A phenylalanine on a surface helix is the most distinctive residue of this site on the target, a YjgF-like protein, where it sits among mostly small, polar or charged neighbours. Everything reported here, structure and outcome alike, was computed rather than measured.

Target sequence: MSEIKKVSTANACPPAGPYSQAIIAGPSIFVSGQIPADTKGNLIEGSIADKTKMCCENIKGILTEAGVGLDRVVKVNVFLDDMAHFAEMNGVFEQYFSHKPARSCVAVKQLPKGVPVEIECIAYNGTSAKL

Starting minibinder, 78 residues: SRPRRILARLVRKYDGRDDDELREYARKLLAADNLEDHLYYGSKVLGKDFLMRDTPEGERMYRQFAEAVAAVARELMQ

Backbone model:
């Protein structure tokens, strides 16, 4: 069963281009990069912590629509506009992803709309592996 | 450096807090001499402070702390 399904919810930032909020492909859920924008698509003002929180809340809203919680996230990519923001981002990240998923964090030259942080992830909704 | 002096001043505001773990993280943050330790202890302090941002003064202190941590990180990346 290799069905592909688009995820769409009003409880997260709407897409601002030719992409879905997430795609379910079999047991895997691929969540598009979330920028610090609210459910109306407006960029929020605030600290790196506030913006990181908004990215995480968008992911949570999308995954809830897909039928899973944040604890099913297995891989996260964090994109920053400056690694100097890492400590502030990471302090918030640890509250949302306390189950310690796989992660890459990199600084990039530029992010959409000039935002300082963007977060994408992959969640797994299949049968748990026995270790 | 000026960012380190600012950070040291801000860390002293935690000396009276009834939170031994936060005070220890703050002291280790100030003592960090490399980027990895600085970012690690900065994460611990800012993570606890983020949860305590329930007043305008708490919010202002958090922002000052976050800015100082970022500035010291930039120095260490040089």
């Amino acid at each position: 069963m290799s069905e592909i399904k688009k995820v769409s919810t009003a409880n997260a930032c709407p897409p601002a281009g030719p992409y879905s909020q997430a795609i379910i492909a079999g047991p895997s859920i691929f969540v598009s990069g979330q920028i610090p924008a609210d459910t109306k698509g407006n960029l929020i003002e605030g600290s790196i912590a506030d913006k990181t929180k908004m990215c995480c809340e968008n992911i949570k809203g999308i995954l809830t629509e897909a039928g899973v919680g944040l604890d099913r996230v297995v891989k996260v990519n964090v994109f920053l506009d400056d690694m100097a923001h890492f400590a502030e981002m990471n302090g918030v990240f640890e509250q949302y992803f306390s189950h310690k998923p796989a992660r890459s964090c990199v600084a990039v030259k530029q992010l959409p709309k000039g935002v300082p942080v963007e977060i994408e992830c992959i969640a797994y909704n299949g049968t748990s592996a026995k270790l | 450096s000026r960012p380190r002096r600012i950070l040291a001043r801000l860390v002293r505001k935690y000396d009276g807090r009834d939170d031994d773990e936060l005070r220890e993280y703050a002291r280790k943050l100030l003592a960090a001499d490399n980027l990895e330790d600085h970012l690690y202890y900065g994460s611990k302090v800012l993570g606890k402070d983020f949860l305590m941002r329930d007043t305008p003064e708490g919010e202002r202190m958090y922002r000052q702390f976050a800015e100082a941590v970022a500035a010291v990180a930039r120095e260490l990346m040089q």

The binder met the site mainly with its third and fourth helices. Each variant was compared with the parent, the best design up to that point.

## Variant 1: position 46

Leu46Trp was predicted to impair binding severely. The binder's Leu46, in helix 3, had rested against target Ala87 and Glu88. With tryptophan, the binder could not be placed reliably, suggesting too little room for an indole ring.

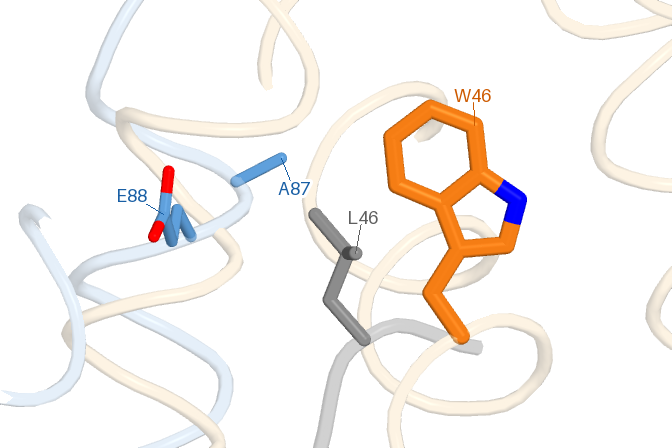
Leu46Trp overlaid on the parent's pose near target Ala87 and Glu88, with the old side chain gray, the new one orange and target residues blue. Throughout, dashed lines are the polar contacts of just the one model drawn; the text counts only contacts that most of the models share.

## Variant 2: positions 70, 73 and 77

According to the prediction, Ala70Tyr + Ala73Leu + Met77Ile made the binder far worse at holding the target. All three original helix 4 residues had touched target Ala84, with Met77 also reaching Met83. No dependable complex emerged. Larger side chains may have crowded this close approach, though no single change could be blamed.

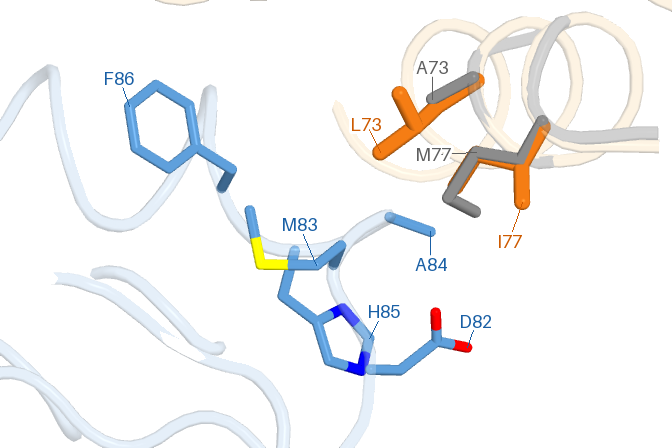
Met77Ile and Ala73Leu overlaid on the parent's pose near target Met83 and Ala84.

## Variant 3: position 62

Tyr62Ile was predicted to weaken binding greatly. The binder's helix 4 tyrosine had lain against target Ala49 and Glu88, and the variant's placement was uncertain. A shorter, branched side chain perhaps could not replace the flat ring.

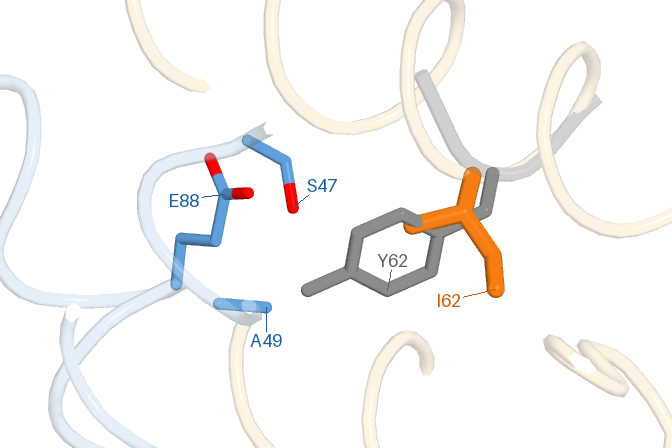
Tyr62Ile overlaid on the parent's pose near target Ala49 and Glu88.

## Variant 4: position 50

Phe50Asp was predicted to improve binding. In helix 3, the phenylalanine had contacted target Ala49, Lys53 and Val92. Aspartate instead formed a salt bridge with Lys53 and a hydrogen bond to Gln95. These polar pairings apparently outweighed both the lost packing and a new proximity between binder Arg53 and the like-charged target Lys53. This variant became the parent.

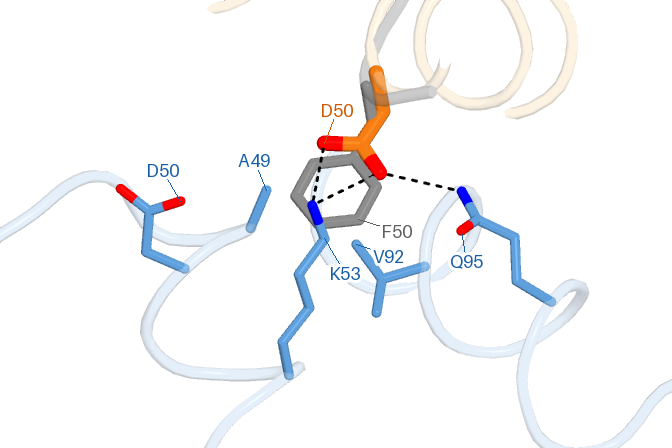
Phe50Asp with target Ala49, Lys53, Val92 and Gln95.

## Variant 5: positions 63, 66 and 70

In the model, Arg63His + Ala66His + Ala70Val left the binder much worse at holding the target. Along the parent's helix 4, Arg63 had paired with target Asp50, while Ala66 and Ala70 touched Glu88 and Ala84, respectively. The variant found no convincing position, possibly through lost charge, added bulk or both.

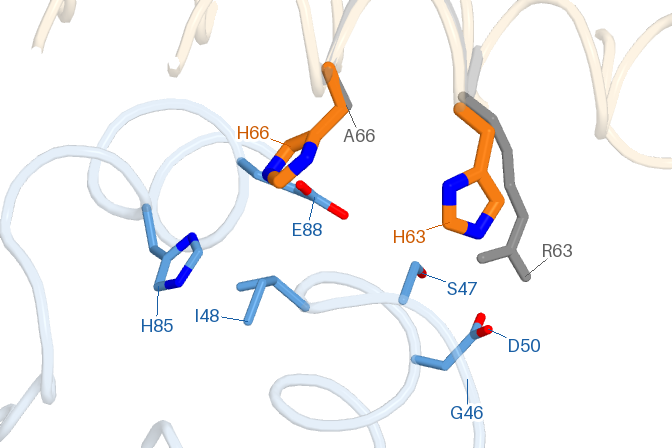
Arg63His and Ala66His overlaid on the parent's pose near target Asp50, His85 and Glu88.

## Variant 6: positions 46, 70 and 77

Leu46Thr + Ala70Tyr + Met77Pro sharply weakened predicted binding. The original residues had covered target Met83, Ala84, Ala87 and Glu88, and the new complex was unreliable. Threonine offers less nonpolar surface, tyrosine adds bulk and proline disrupts helices, so any of them could have contributed.

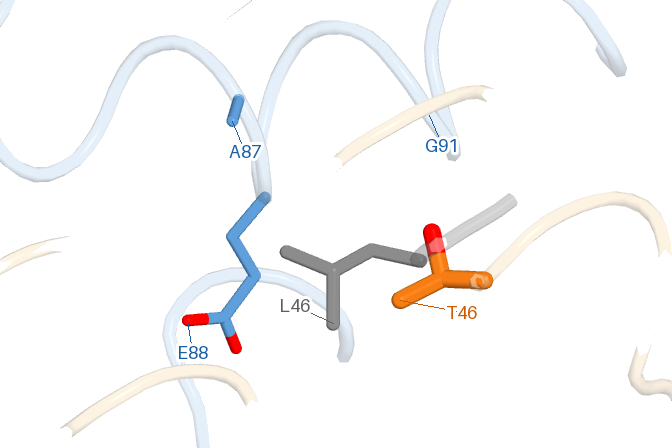
Leu46Thr overlaid on the parent's pose near target Ala87, Glu88 and Gly91.

## Variant 7: position 51

Leu51Lys was computed to impair binding. The helix 3 leucine had only grazed target Gln95, and the lysine made no lasting contact. So small a difference did little to explain the result.

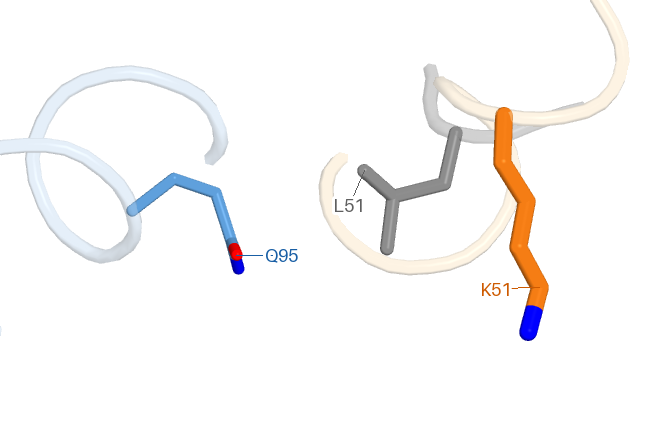
Leu51Lys beside target Gln95.

## Variant 8: position 63

According to the prediction, Arg63Tyr made the binder worse at holding the target. Arginine's salt bridge with target Asp50 disappeared, and the uncharged tyrosine found no stable partner, which plausibly accounted for the decline.

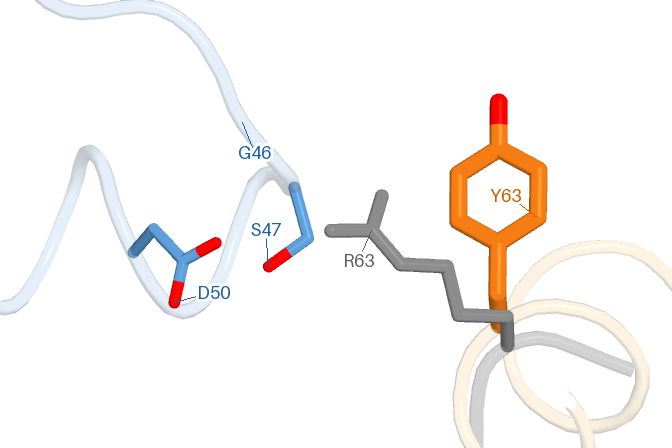
Arg63Tyr near target Gly46, Ser47 and Asp50.

## Variant 9: positions 31, 50 and 77

Ala31Glu + Asp50Phe + Met77Gln was predicted to weaken binding substantially. Binder position 31, in helix 2, stayed clear of the target. The restored phenylalanine touched target Ala49 and Val92 but gave up the bonds to Lys53 and Gln95. Gln77 traded packing against target Met83 and Ala84 for a hydrogen bond to Asp82. Given variant 4, the reversal at position 50 likely explained part of the loss.

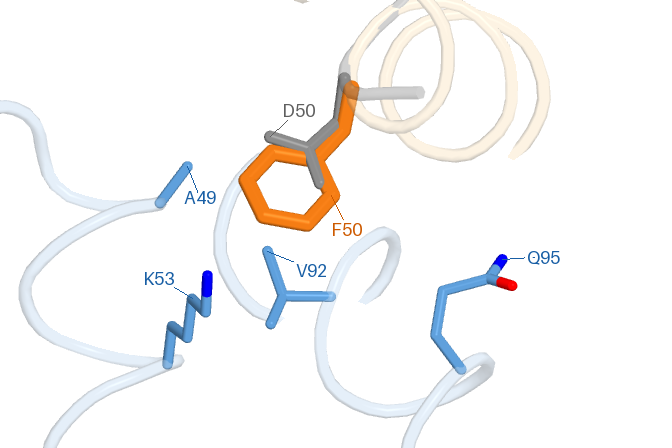
Asp50Phe with target Ala49, Lys53, Val92 and Gln95.

## Variant 10: position 77

Met77Ile badly impaired predicted binding. Methionine had settled against target Met83 and Ala84, whereas isoleucine merely brushed them. Both are nonpolar, so methionine's reach and flexibility seemed to matter.

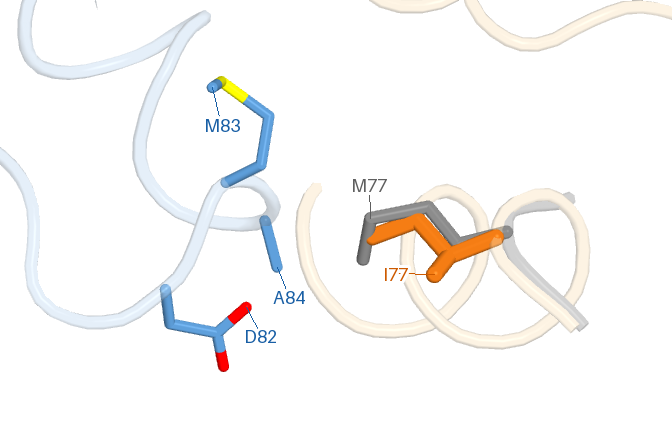
Met77Ile near target Asp82, Met83 and Ala84.

## Variant 11: position 53

By the prediction, Arg53Leu made the binder far worse at holding the target. This arginine, in the loop between helices 3 and 4, had formed a salt bridge with target Asp50 while lying near target Lys53. With leucine, no trustworthy arrangement was found, suggesting that the attraction had mattered more than the repulsion.

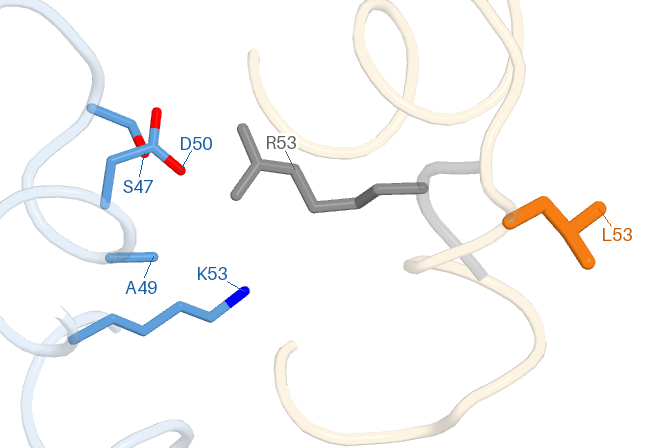
Arg53Leu overlaid on the parent's pose near target Asp50 and Lys53.

## Variant 12: positions 46, 66 and 70

Leu46Ala + Ala66Ser + Ala70Ile greatly weakened modelled binding. The parent's residues had contacted target Ala84, Ala87 and Glu88, and the variant could not be positioned with confidence. Shrinking one side chain while enlarging others may have spoiled the fit between helices.

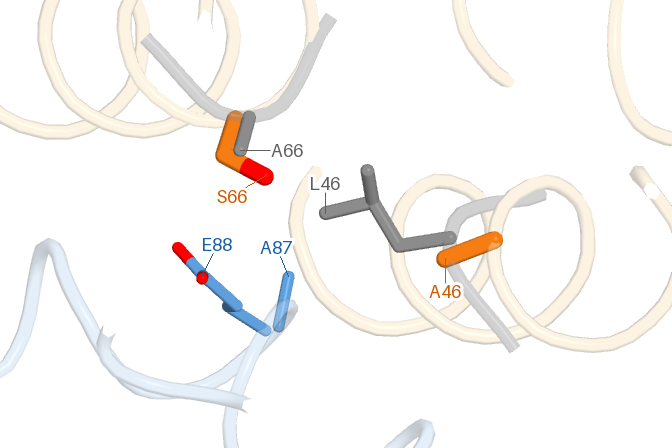
Leu46Ala and Ala66Ser overlaid on the parent's pose near target Ala87 and Glu88.

## Variant 13: positions 47, 53 and 63

Gly47Phe + Arg53Tyr + Arg63Ser was predicted to impair binding severely. The binder's Gly47, in helix 3, had skimmed target Gly91 and Gln95, and both arginines had paired with target Asp50. The resulting complex was uncertain. Removing both charges was a likely cause, although the added phenylalanine might also have clashed.

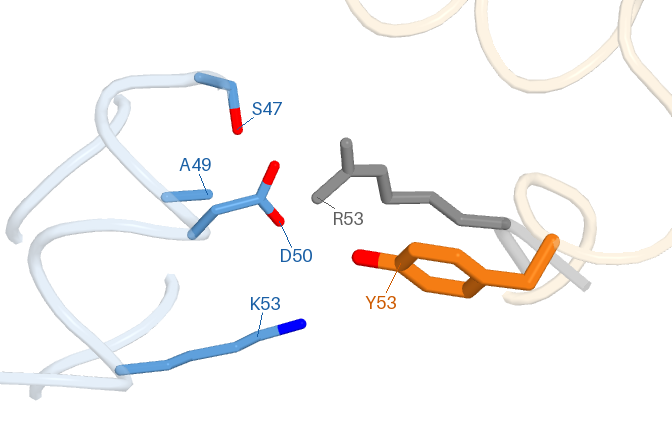
Arg53Tyr overlaid on the parent's pose near target Asp50 and Lys53.

## Variant 14: position 49

According to the prediction, Asp49Ala made the binder better at holding the target. Neither residue at this helix 3 position kept contact with the target. Elsewhere, binder Tyr62 gained a hydrogen bond to target Glu88, while binder Arg63 lost its salt bridge with target Asp50. The contacts gave no clear explanation, though alanine may have steadied the helix. This variant became the parent.

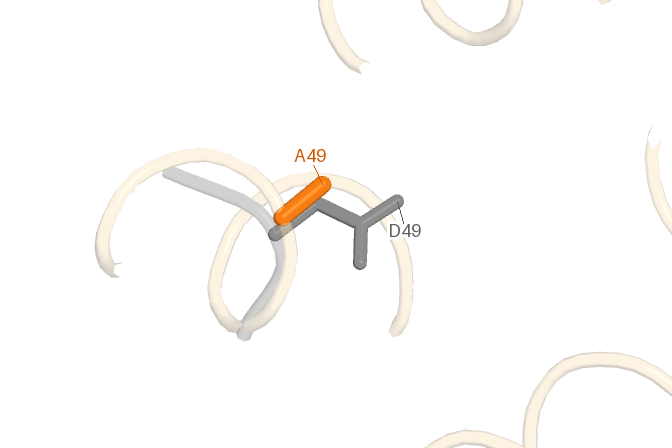
Asp49Ala, with no target residue close enough to be drawn.

## Variant 15: position 66

Ala66Tyr was expected, from the model, to weaken binding greatly. The binder's alanine had lightly touched target Glu88, and the variant had no reliable placement. A light contact evidently did not guarantee room for a large ring.

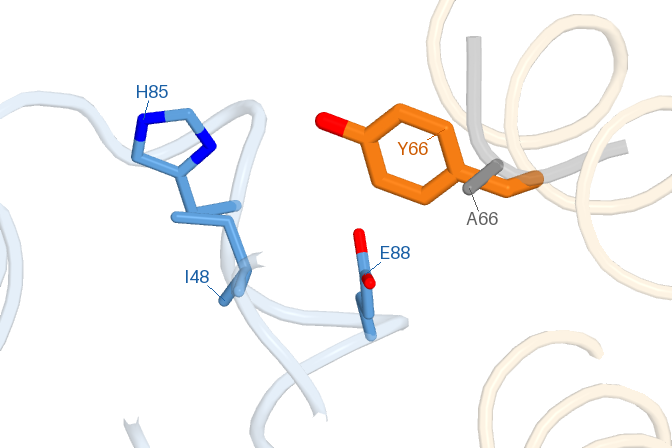
Ala66Tyr overlaid on the parent's pose near target Ile48, His85 and Glu88.

## Variant 16: positions 39, 51 and 62

Leu39Gln + Leu51Lys + Tyr62Phe was predicted to improve binding. In helix 3, Gln39 kept leucine's contact with target Phe86 and added a hydrogen bond to the backbone of Met83. Lys51 turned a slight contact with target Gln95 into a hydrogen bond. Phe62 still lay against target Ala49 and Glu88, but lacked the hydroxyl that had bonded to Glu88. Binder Arg53 also lost a hydrogen bond to target Ser47.

The credit could not be divided, and Leu51Lys alone had fared worse in an earlier parent. All three changes were carried forward.

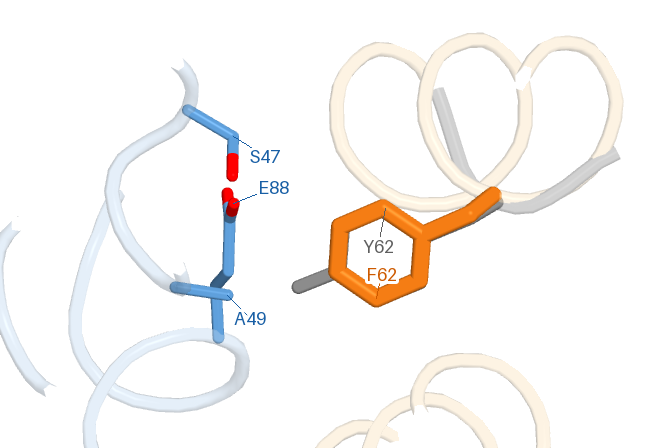
Tyr62Phe near target Ser47, Ala49 and Glu88.

## Variant 17: positions 39, 42 and 69

In the prediction, Gln39Lys + Gly42Ile + Val69Asn made the binder much worse at holding the target. Lys39 lost the contacts with target Met83 and Phe86. Ile42 in helix 3 and Asn69 in helix 4 only grazed target Ala87, like their predecessors, with Asn69 also brushing Ala84 and Glu88. Binder Ala70 lost its packing against Ala84. The losses at position 39 were a plausible cause, but were not tested alone.

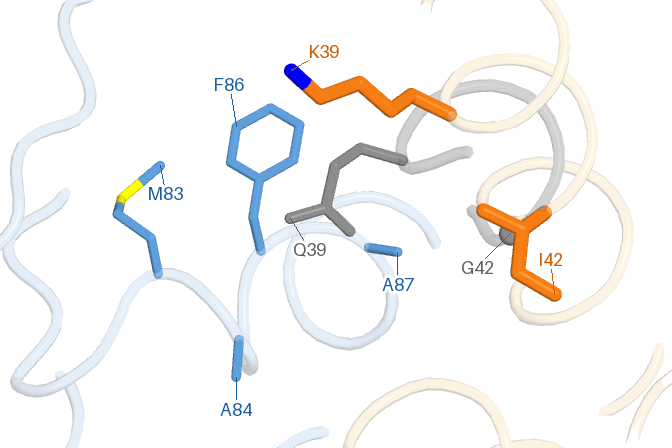
Gln39Lys and Gly42Ile near target Met83, Phe86 and Ala87.

## What the target wanted

Variant 16 was the best overall, carrying Leu39Gln + Asp49Ala + Phe50Asp + Leu51Lys + Tyr62Phe. Its interface was modelled confidently, and its predicted binding was far better than that of the starting design.

Final sequence: SRPRRILARLVRKYDGRDDDELREYARKLLAADNLEDHQYYGSKVLGKADKMRDTPEGERMFRQFAEAVAAVARELMQ

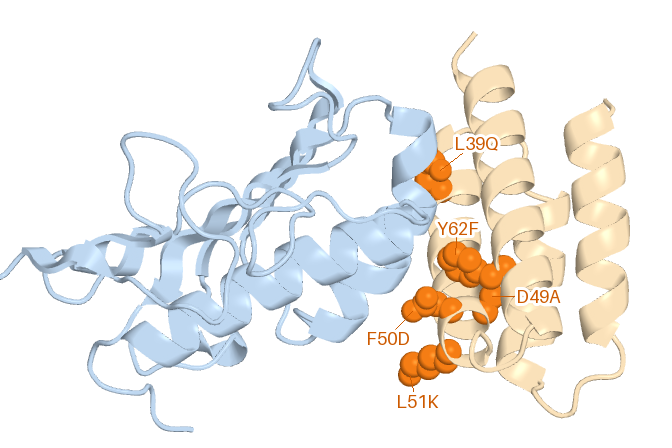
The final complex, with the target pale blue, the binder pale orange and side chains differing from the start as orange spheres.

The predictions favored a closely fitted nonpolar core on the binder: Leu46 against target Ala87 and Glu88, an aromatic ring at 62 against Ala49 and Glu88, and a long, flexible Met77 against Met83 and Ala84. Alanine suited binder positions 66, 70 and 73, although the last two were changed only in combinations.

Around that core, they favored complementary charges, with binder Asp50 facing target Lys53 and binder Arg53 facing target Asp50. Binder Ser43, Lys44 and Arg74, never varied, paired with target Asn90, Glu94 and Asp82, respectively. Alanine was preferred to aspartate at binder position 49, while Gln39, beside target Phe86, and Lys51 were supported only together with Phe62.

The predictions argued against large rings at binder positions 46 and 66, isoleucine at 62 or 77, and uncharged replacements for the arginines near target Asp50.